Biochemist: A tryptophan sits amid tyrosines and a phenylalanine at this site, with charged residues around them. The target is a DUF1284 domain-containing protein from Alphaproteobacteria, and the binder is an 82-residue minibinder.

The target sequence is MPVRLRGHHFLCILTYRGYGYTPAFVANMTGIVADIGRGRPIELIEGPDAICGGLSEEDRRACNHDCGQADTRELDRLAVEEVGGLLGTDFSGLIEIDADKVARMRAAFAGRAIRSACRRCPWSEFCTEIAAEGFARTKLFPPDA

The binder starts as QSIDPAKRANLSEDAQDFQEDLLRNIEKFMRRVRRLNPAAFAAAEALRREAFGVGSDDELFAVLRGLFALKEIVREQEEANQ

The two are predicted to dock like this:
Amino acid sequence: MPVRLRGHHFLCILTYRGYGYTPAFVANMTGIVADIGRGRPIELIEGPDAICGGLSEEDRRACNHDCGQADTRELDRLAVEEVGGLLGTDFSGLIEIDADKVARMRAAFAGRAIRSACRRCPWSEFCTEIAAEGFARTKLFPPDA
Amino acid sequence: QSIDPAKRANLSEDAQDFQEDLLRNIEKFMRRVRRLNPAAFAAAEALRREAFGVGSDDELFAVLRGLFALKEIVREQEEANQ
Repeated sequence: MPVRLRGHHFLCILTYRGYGYTPAFVANMTGIVADIGRGRPIELIEGPDAICGGLSEEDRRACNHDCGQADTRELDRLAVEEVGGLLGTDFSGLIEIDADKVARMRAAFAGRAIRSACRRCPWSEFCTEIAAEGFARTKLFPPDA
Repeated sequence: QSIDPAKRANLSEDAQDFQEDLLRNIEKFMRRVRRLNPAAFAAAEALRREAFGVGSDDELFAVLRGLFALKEIVREQEEANQ
């Protein structure tokens, strides 16, 4: 089964350090990131994805997070456009994210070339600092491993 | 105020690292709002004190959620003023 990801979550996996909104979110995200790191294919989807599924309705209210809103779908469109341009893909079919692609995406992320989708993300400043630290302690193809 | 080593030892390794990241993020937010939003500054100062004193991953998650809720309130206020 492929990992089902929405557009802006292609960015979130680059900076994931094993922490998030809730323990349940962390357990889910860590598993998804591990699957991607082992080479599981990815299917781009519209709307809430496997990562969104780690948050209950109550957790979404507590974290002020709404996966279904039009603003969030626009962030997905921006991320797909920018990452697709970078990688030379239209996201048709299944995609594999390997260490080389992650390194290319991280370089563009650090240079702010693919971060239009981050403009309203509450994690944005955390992710900026993670990039400034060379993506140290990230879980997907960690550069310090 | 500084991190209490005995309480820090109760955190998972990832949470120990995140506690430091969270404190830096709160401090940066405090500098940003200091002059423009005294109520948000005071609330962030309280969150910072809580972040120093966490003794479990659950307490750290609660500080994070509090910070995100505060940042959203400030963002909504800023948009309303446009």

How does it sit?

Structural biologist: Its second helix faces the target's charged residues, while its fourth lies across the aromatic patch around the target's Trp123. All structures and affinity changes here are computed, not measured. Each candidate is compared with the baseline, the best design so far.

Biochemist: What happens with histidine in place of Phe68 and arginine in place of Lys71?

Structural biologist: That is expected to reduce affinity sharply. Phe68 nestles among the target's Tyr21, Pro122, Trp123 and Phe126, whereas histidine reaches only Pro122. Arginine preserves the salt bridge to the target's Glu125, so lost aromatic packing is the likelier cause.

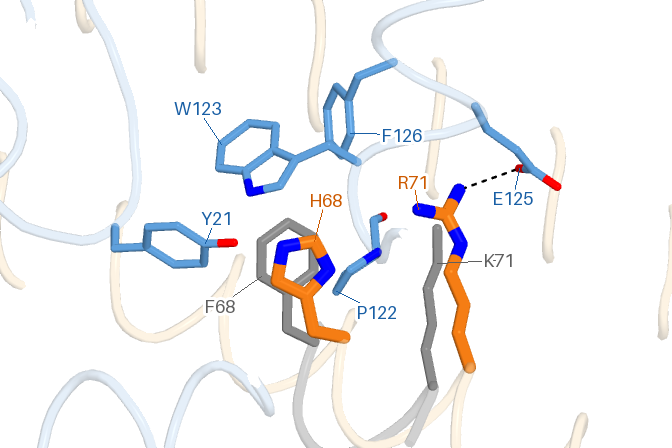
Histidine in place of Phe68 and arginine in place of Lys71 near the target's Trp123 and Glu125, with old side chains gray, new ones orange and target residues blue. Here and below, any dashes link polar atoms that lie close in one sampled model; the discussion ignores those that don't recur across predictions.

Biochemist: And threonine in place of Asp21, with tryptophan in place of Asn25?

Structural biologist: A large drop in affinity is predicted. Tryptophan meets the target's Trp123 and Phe126, but uncharged threonine gives up Asp21's salt bridges to the target's Arg17 and Arg137, which may matter more.

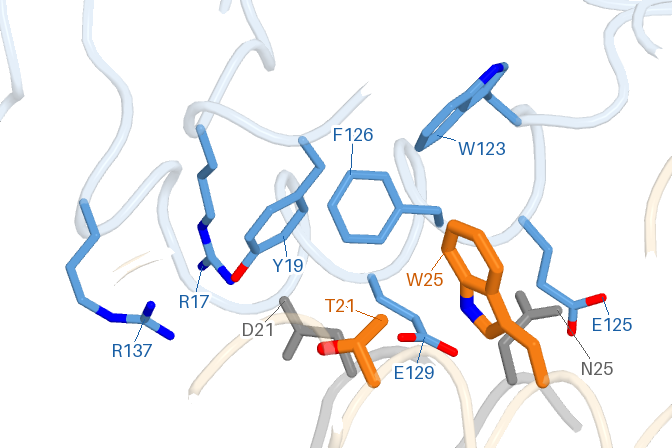
Threonine in place of Asp21 and tryptophan in place of Asn25, near the target's Arg17, Phe126 and Arg137.

Biochemist: How about glutamate in place of Asp21, glutamine in place of Asn25 and aspartate in place of Glu76?

Structural biologist: These are expected to enhance affinity, and all three enter the baseline. Glu21 keeps its salt bridges and adds a hydrogen bond to the target's Tyr19. Gln25 hydrogen-bonds to the target's Glu129 and the backbone of Glu125. Position 76 has no lasting contact either way, so the longer reach at 21 and 25 probably helps.

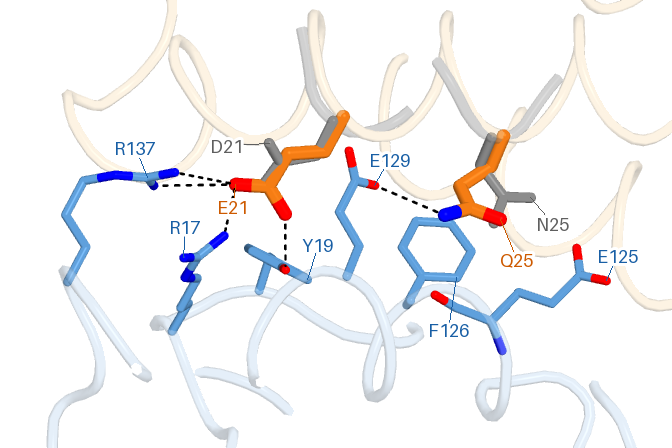
Glutamate in place of Asp21 and glutamine in place of Asn25, near the target's Tyr19, Glu125 and Glu129.

Biochemist: What about valine in place of Asp14, leucine in place of Phe61 and valine in place of Leu64?

Structural biologist: Predicted affinity falls steeply. Position 14 loses its salt bridge to the target's Lys139, Leu61 misses the target's Tyr19, Pro23 and Val26, and Val64 retains only Trp123. The binder shifts and Glu21's salt bridges break, so no single cause stands out.

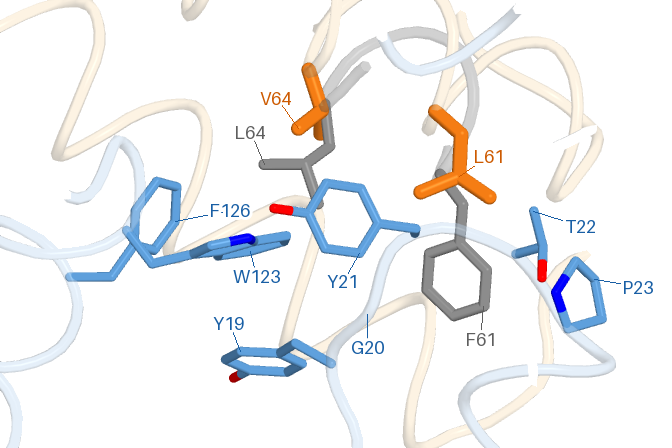
Leucine in place of Phe61 and valine in place of Leu64, near the target's Tyr19, Pro23 and Trp123.

Biochemist: Serine in place of Arg24, leucine in place of Glu72 and lysine in place of Glu79?

Structural biologist: This candidate is expected to reduce affinity. Arg24's pairing with the target's Glu129 and Glu133 disappears, as does Glu79's with Arg120. Glu72 only grazes the target's Asn64 to begin with, so those lost charge pairs seem more important.

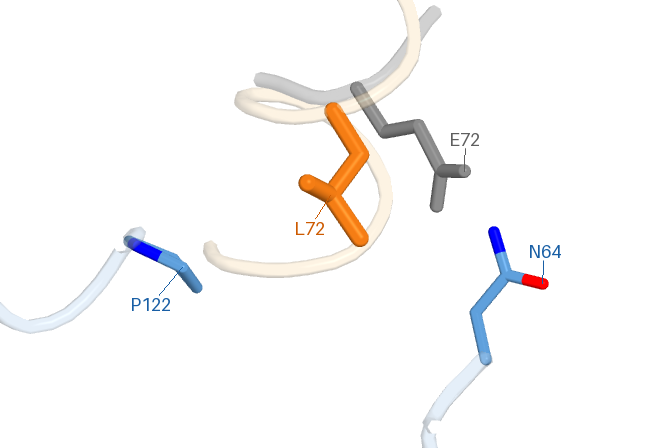
Leucine in place of Glu72, near the target's Asn64 and Pro122.

Biochemist: Suppose we have arginine in place of Gln25 and alanine in place of Leu64.

Structural biologist: Affinity is expected to be much reduced. Despite the acids nearby, arginine forms no salt bridge and loses glutamine's hydrogen bonds. Alanine appears too short to reach the target's Gly20, Trp123 and Phe126 as leucine does.

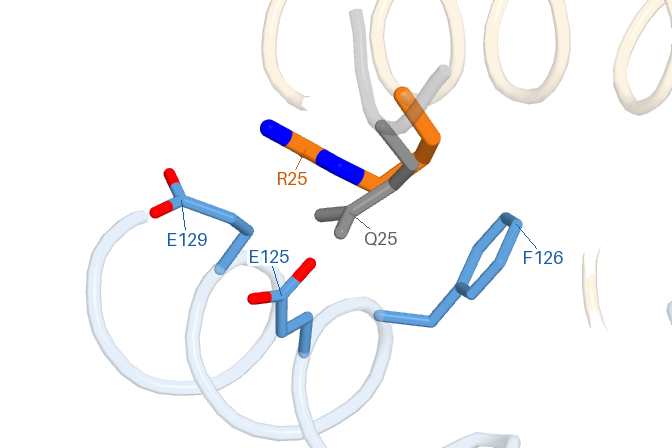
Arginine in place of Gln25, near the target's Glu125, Phe126 and Glu129.

Biochemist: What do valine in place of Asp58 and aspartate in place of Lys71 do?

Structural biologist: They are expected to reduce affinity greatly. Position 58 leaves the target's Pro23. Lys71 only brushes the target's Pro122 and Glu125 in this baseline, so direct contacts explain little, though an acid near Glu125 may be repelled.

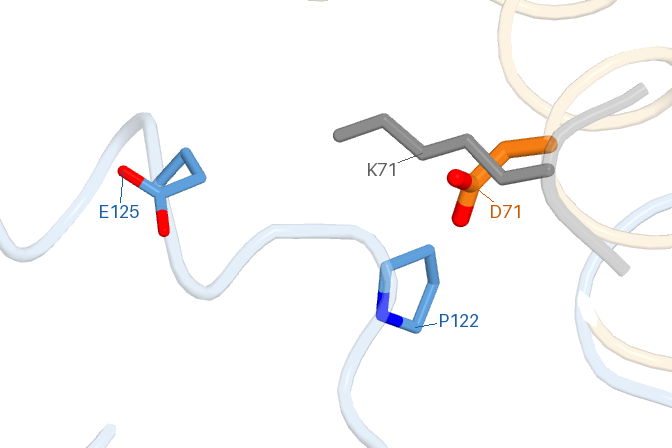
Aspartate in place of Lys71, near the target's Pro122 and Glu125.

Biochemist: And leucine in place of Phe18, with histidine in place of Gln25?

Structural biologist: The pair is expected to enhance affinity, and both join the baseline. Leucine stays against the target's Tyr19 but releases Phe126. Histidine keeps the hydrogen bond to the target's Glu129 and rests against Glu125 and Phe126, while losing the backbone bond. Elsewhere, the binder's Phe61 gains the target's Tyr21. The fit may be better, but the contacts don't clearly explain why.

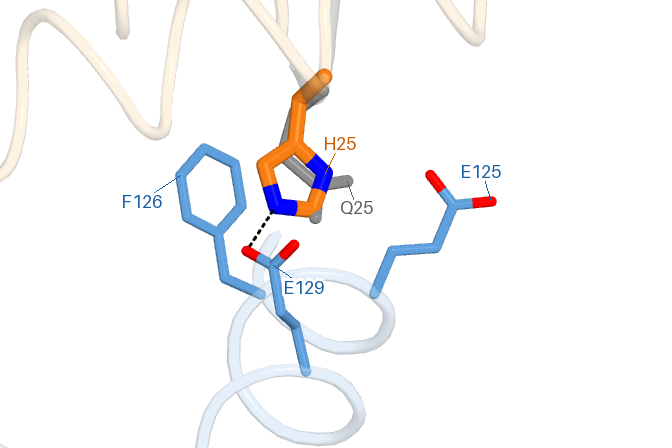
Histidine in place of Gln25, near the target's Glu125, Phe126 and Glu129.

Biochemist: How do serine in place of Leu22, tryptophan in place of Phe61 and tyrosine in place of Arg75 fare?

Structural biologist: The prediction is a heavy loss of affinity. Position 22 stays marginal, and Tyr75 gains a hydrogen bond to the target's Glu125. Tryptophan, however, abandons the target's Tyr19, Thr22, Pro23 and Val26 for Gly20 and Trp123, suggesting it is too bulky for phenylalanine's niche.

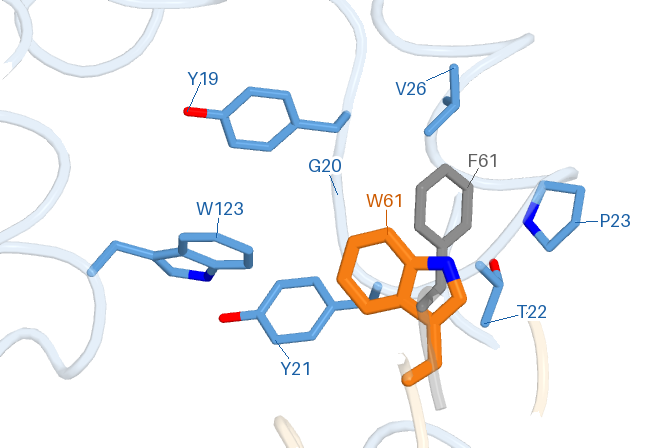
Tryptophan in place of Phe61, near the target's Tyr19, Pro23 and Trp123.

Biochemist: Threonine in place of Leu18, aspartate in place of Glu21 and threonine in place of Arg75?

Structural biologist: Together they are expected to reduce affinity markedly. Asp21 keeps the salt bridges but loses the target's Tyr19, and Thr75 cannot reach the target's Arg120. Thr18 still meets Tyr19, though it offers less hydrophobic surface. Any of these could contribute.

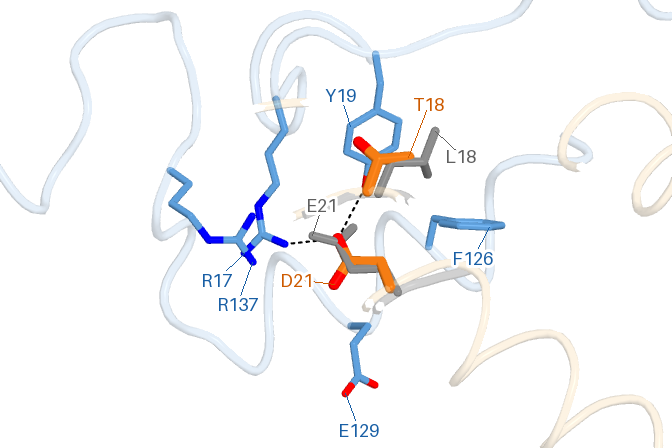
Aspartate in place of Glu21 and threonine in place of Leu18, near the target's Arg17, Tyr19 and Arg137.

Biochemist: What of leucine in place of Glu21, valine in place of Asp58 and tyrosine in place of Arg65?

Structural biologist: Much weaker binding is predicted. Val58 still touches the target's Pro23, and Tyr65 reproduces arginine's contacts with the target's Tyr21 and Cys63. Suspicion falls on Leu21, which can neither pair with the target's Arg17 and Arg137 nor hydrogen-bond to Tyr19.

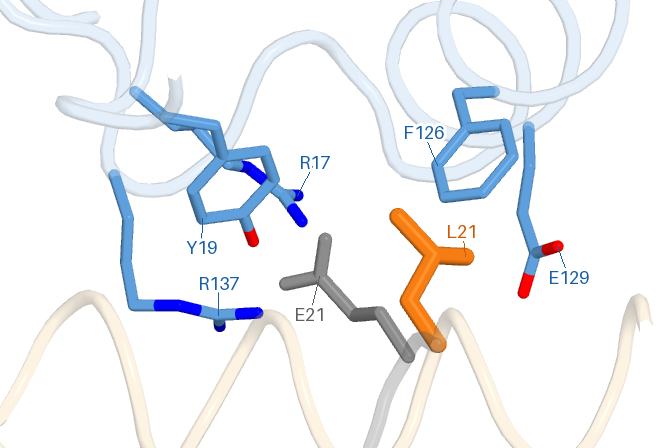
Leucine in place of Glu21, near the target's Arg17, Tyr19 and Arg137.

Biochemist: And phenylalanine in place of Leu18, isoleucine in place of Phe61 and methionine in place of Lys71?

Structural biologist: These are expected to reduce affinity substantially. Phe18 adds the target's Trp123 and Phe126, but isoleucine holds only Thr22 and Pro23, leaving the target's tyrosines. Methionine also forfeits the salt bridge Lys71 now makes with the target's Glu125. The extra packing apparently cannot compensate.

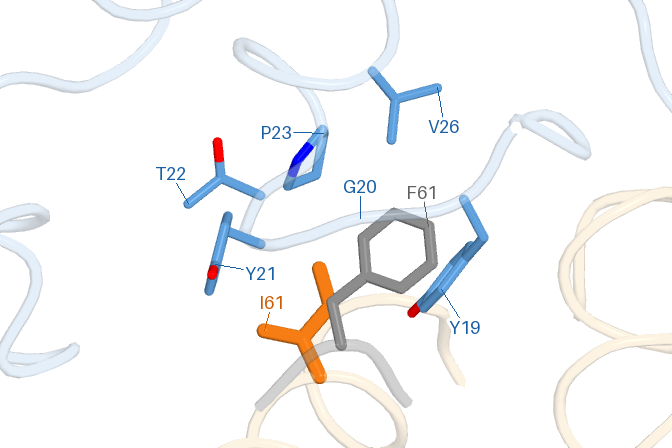
Isoleucine in place of Phe61, near the target's Tyr19, Tyr21, Thr22 and Pro23.

Biochemist: What about valine in place of Phe68 and glutamate in place of Ala69?

Structural biologist: Modelled affinity drops a long way. Valine keeps the target's Pro122 and Trp123 but misses Tyr21 and Phe126, while glutamate merely skims the target's Ala62. Hydrophobic character without the ring's breadth seems insufficient at 68.

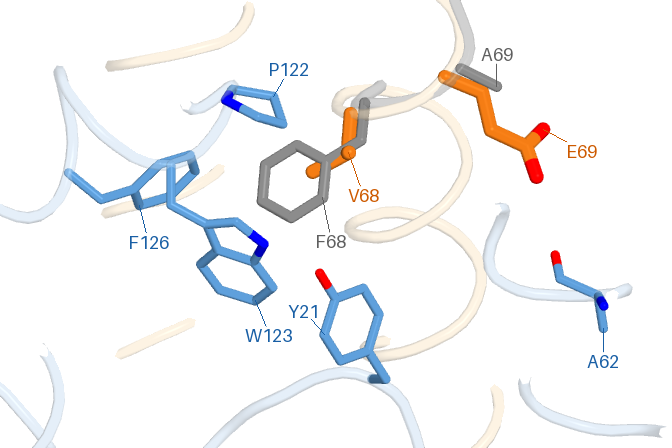
Valine in place of Phe68 and glutamate in place of Ala69, near the target's Ala62, Pro122 and Trp123.

Biochemist: Valine in place of Arg24, serine in place of Phe68 and glycine in place of Ala69?

Structural biologist: A severe reduction in affinity is expected. Serine hydrogen-bonds to the target's Trp123 but vacates the rest of the pocket. Valine loses the target's Glu129 and Glu133, and glycine may loosen the binder's helix.

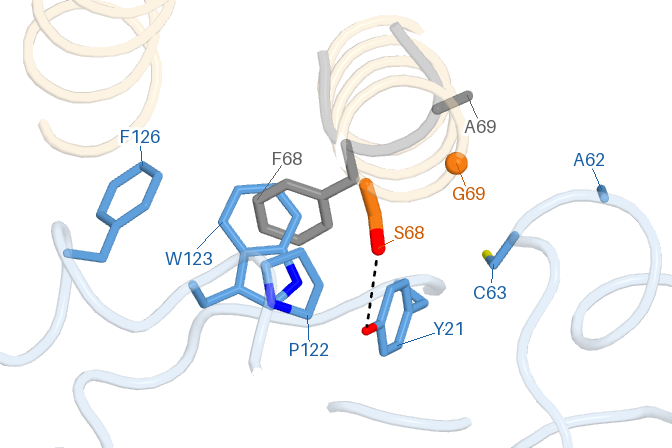
Serine in place of Phe68 and glycine in place of Ala69, near the target's Cys63, Trp123 and Phe126.

Biochemist: How about methionine in place of Leu18 and phenylalanine in place of Leu64?

Structural biologist: They are expected to reduce affinity strongly. Methionine keeps the target's Tyr19, and Phe64 adds it to Trp123 and Phe126. Yet the binder's Asp14, Arg24 and Asp58 lose contacts, so the larger ring may disturb how the helices sit.

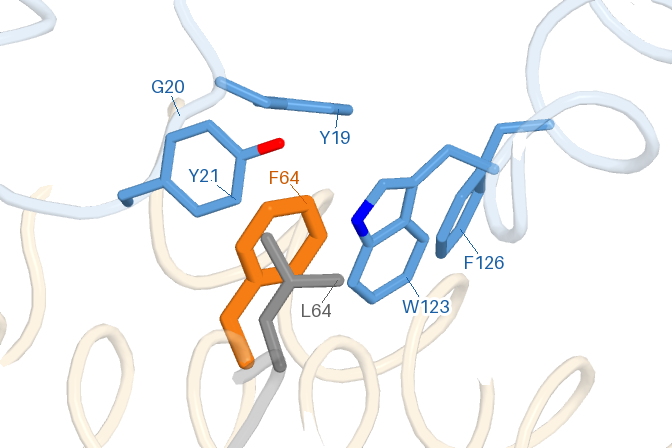
Phenylalanine in place of Leu64, near the target's Tyr19, Trp123 and Phe126.

Biochemist: And aspartate in place of Glu21, with lysine in place of Arg65?

Structural biologist: Affinity is expected to be about unchanged, so the baseline stays. Aspartate loses the target's Arg137 but holds Arg17 and Tyr19. Lysine keeps the backbone hydrogen bond to the target's Tyr21 and trades Cys63 for a salt bridge with Asp59. Either acid can apparently serve at 21, which points toward the threonines in the earlier aspartate candidate.

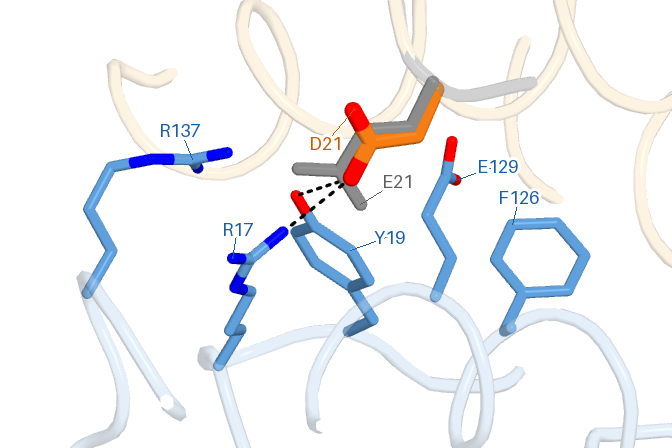
Aspartate in place of Glu21, near the target's Arg17, Tyr19 and Arg137.

Biochemist: What follows from glutamine in place of Glu21, lysine in place of Phe68 and arginine in place of Glu72?

Structural biologist: Predicted affinity is far lower. Glutamine hydrogen-bonds to the target's Tyr19 and Glu129 but cannot form salt bridges. Lysine puts a charge in the aromatic pocket and loses the target's Pro122 and Phe126. Arg72 still bonds to the target's Asn64, making it a less likely cause.

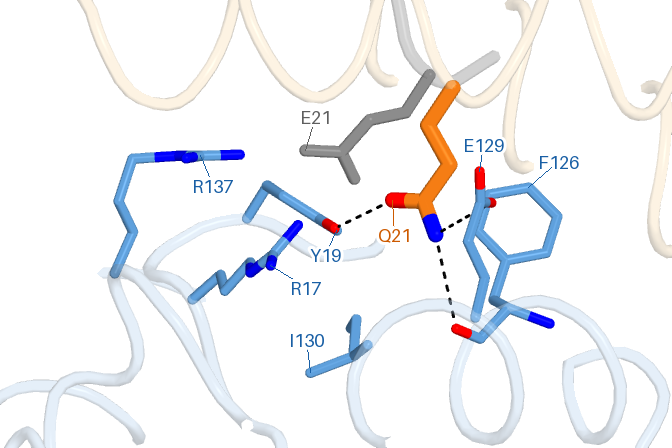
Glutamine in place of Glu21, near the target's Arg17, Tyr19, Glu129 and Arg137.

Biochemist: And glutamine in place of Glu21, alanine in place of Arg24 and tyrosine in place of Leu64?

Structural biologist: This is expected to reduce affinity drastically. The binder cannot be placed reliably, so there are no new contacts to interpret. Removing the charges at 21 and 24 while enlarging 64 plausibly undermines both helices' grip.

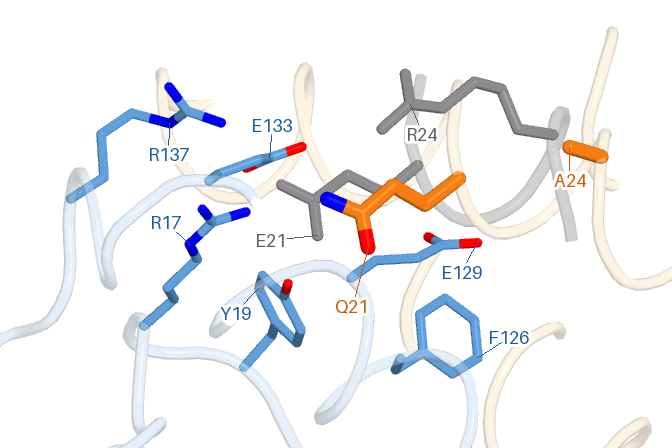
Glutamine in place of Glu21 and alanine in place of Arg24, near the target's Arg17, Glu129, Glu133 and Arg137.

Biochemist: Which design comes out best?

Structural biologist: The one carrying Leu18, Glu21, His25 and Asp76. It is expected to enhance affinity greatly over the start, and its interface is predicted with confidence.

Its sequence is QSIDPAKRANLSEDAQDLQEELLRHIEKFMRRVRRLNPAAFAAAEALRREAFGVGSDDELFAVLRGLFALKEIVRDQEEANQ

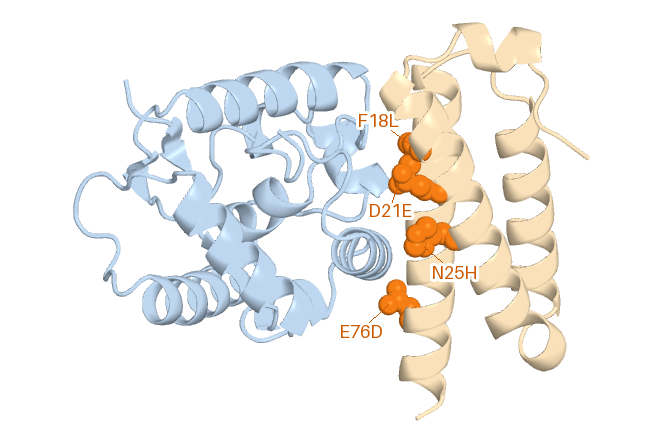
The final complex, with the target pale blue, the binder pale orange and side chains that differ from the start as orange spheres.

Biochemist: So what does this target want?

Structural biologist: Mutations come in groups, so individual roles are inferred. On the binder's fourth helix, the predictions favor phenylalanine at 61 against the target's Tyr19, Pro23 and Val26, phenylalanine at 68 beside Pro122 and Trp123, and leucine at 64 between them.

On the second helix, they favor an acid at 21 facing the target's Arg17 and Arg137, arginine at 24 for Glu129 and Glu133, and leucine at 18 together with histidine at 25. Around the rim, they favor keeping the binder's Asp14, Lys71 and Glu79 opposite complementary charges.

They disfavor neutralizing 21 or 24, putting small or polar side chains at 68, and either shrinking or enlarging 61 and 64.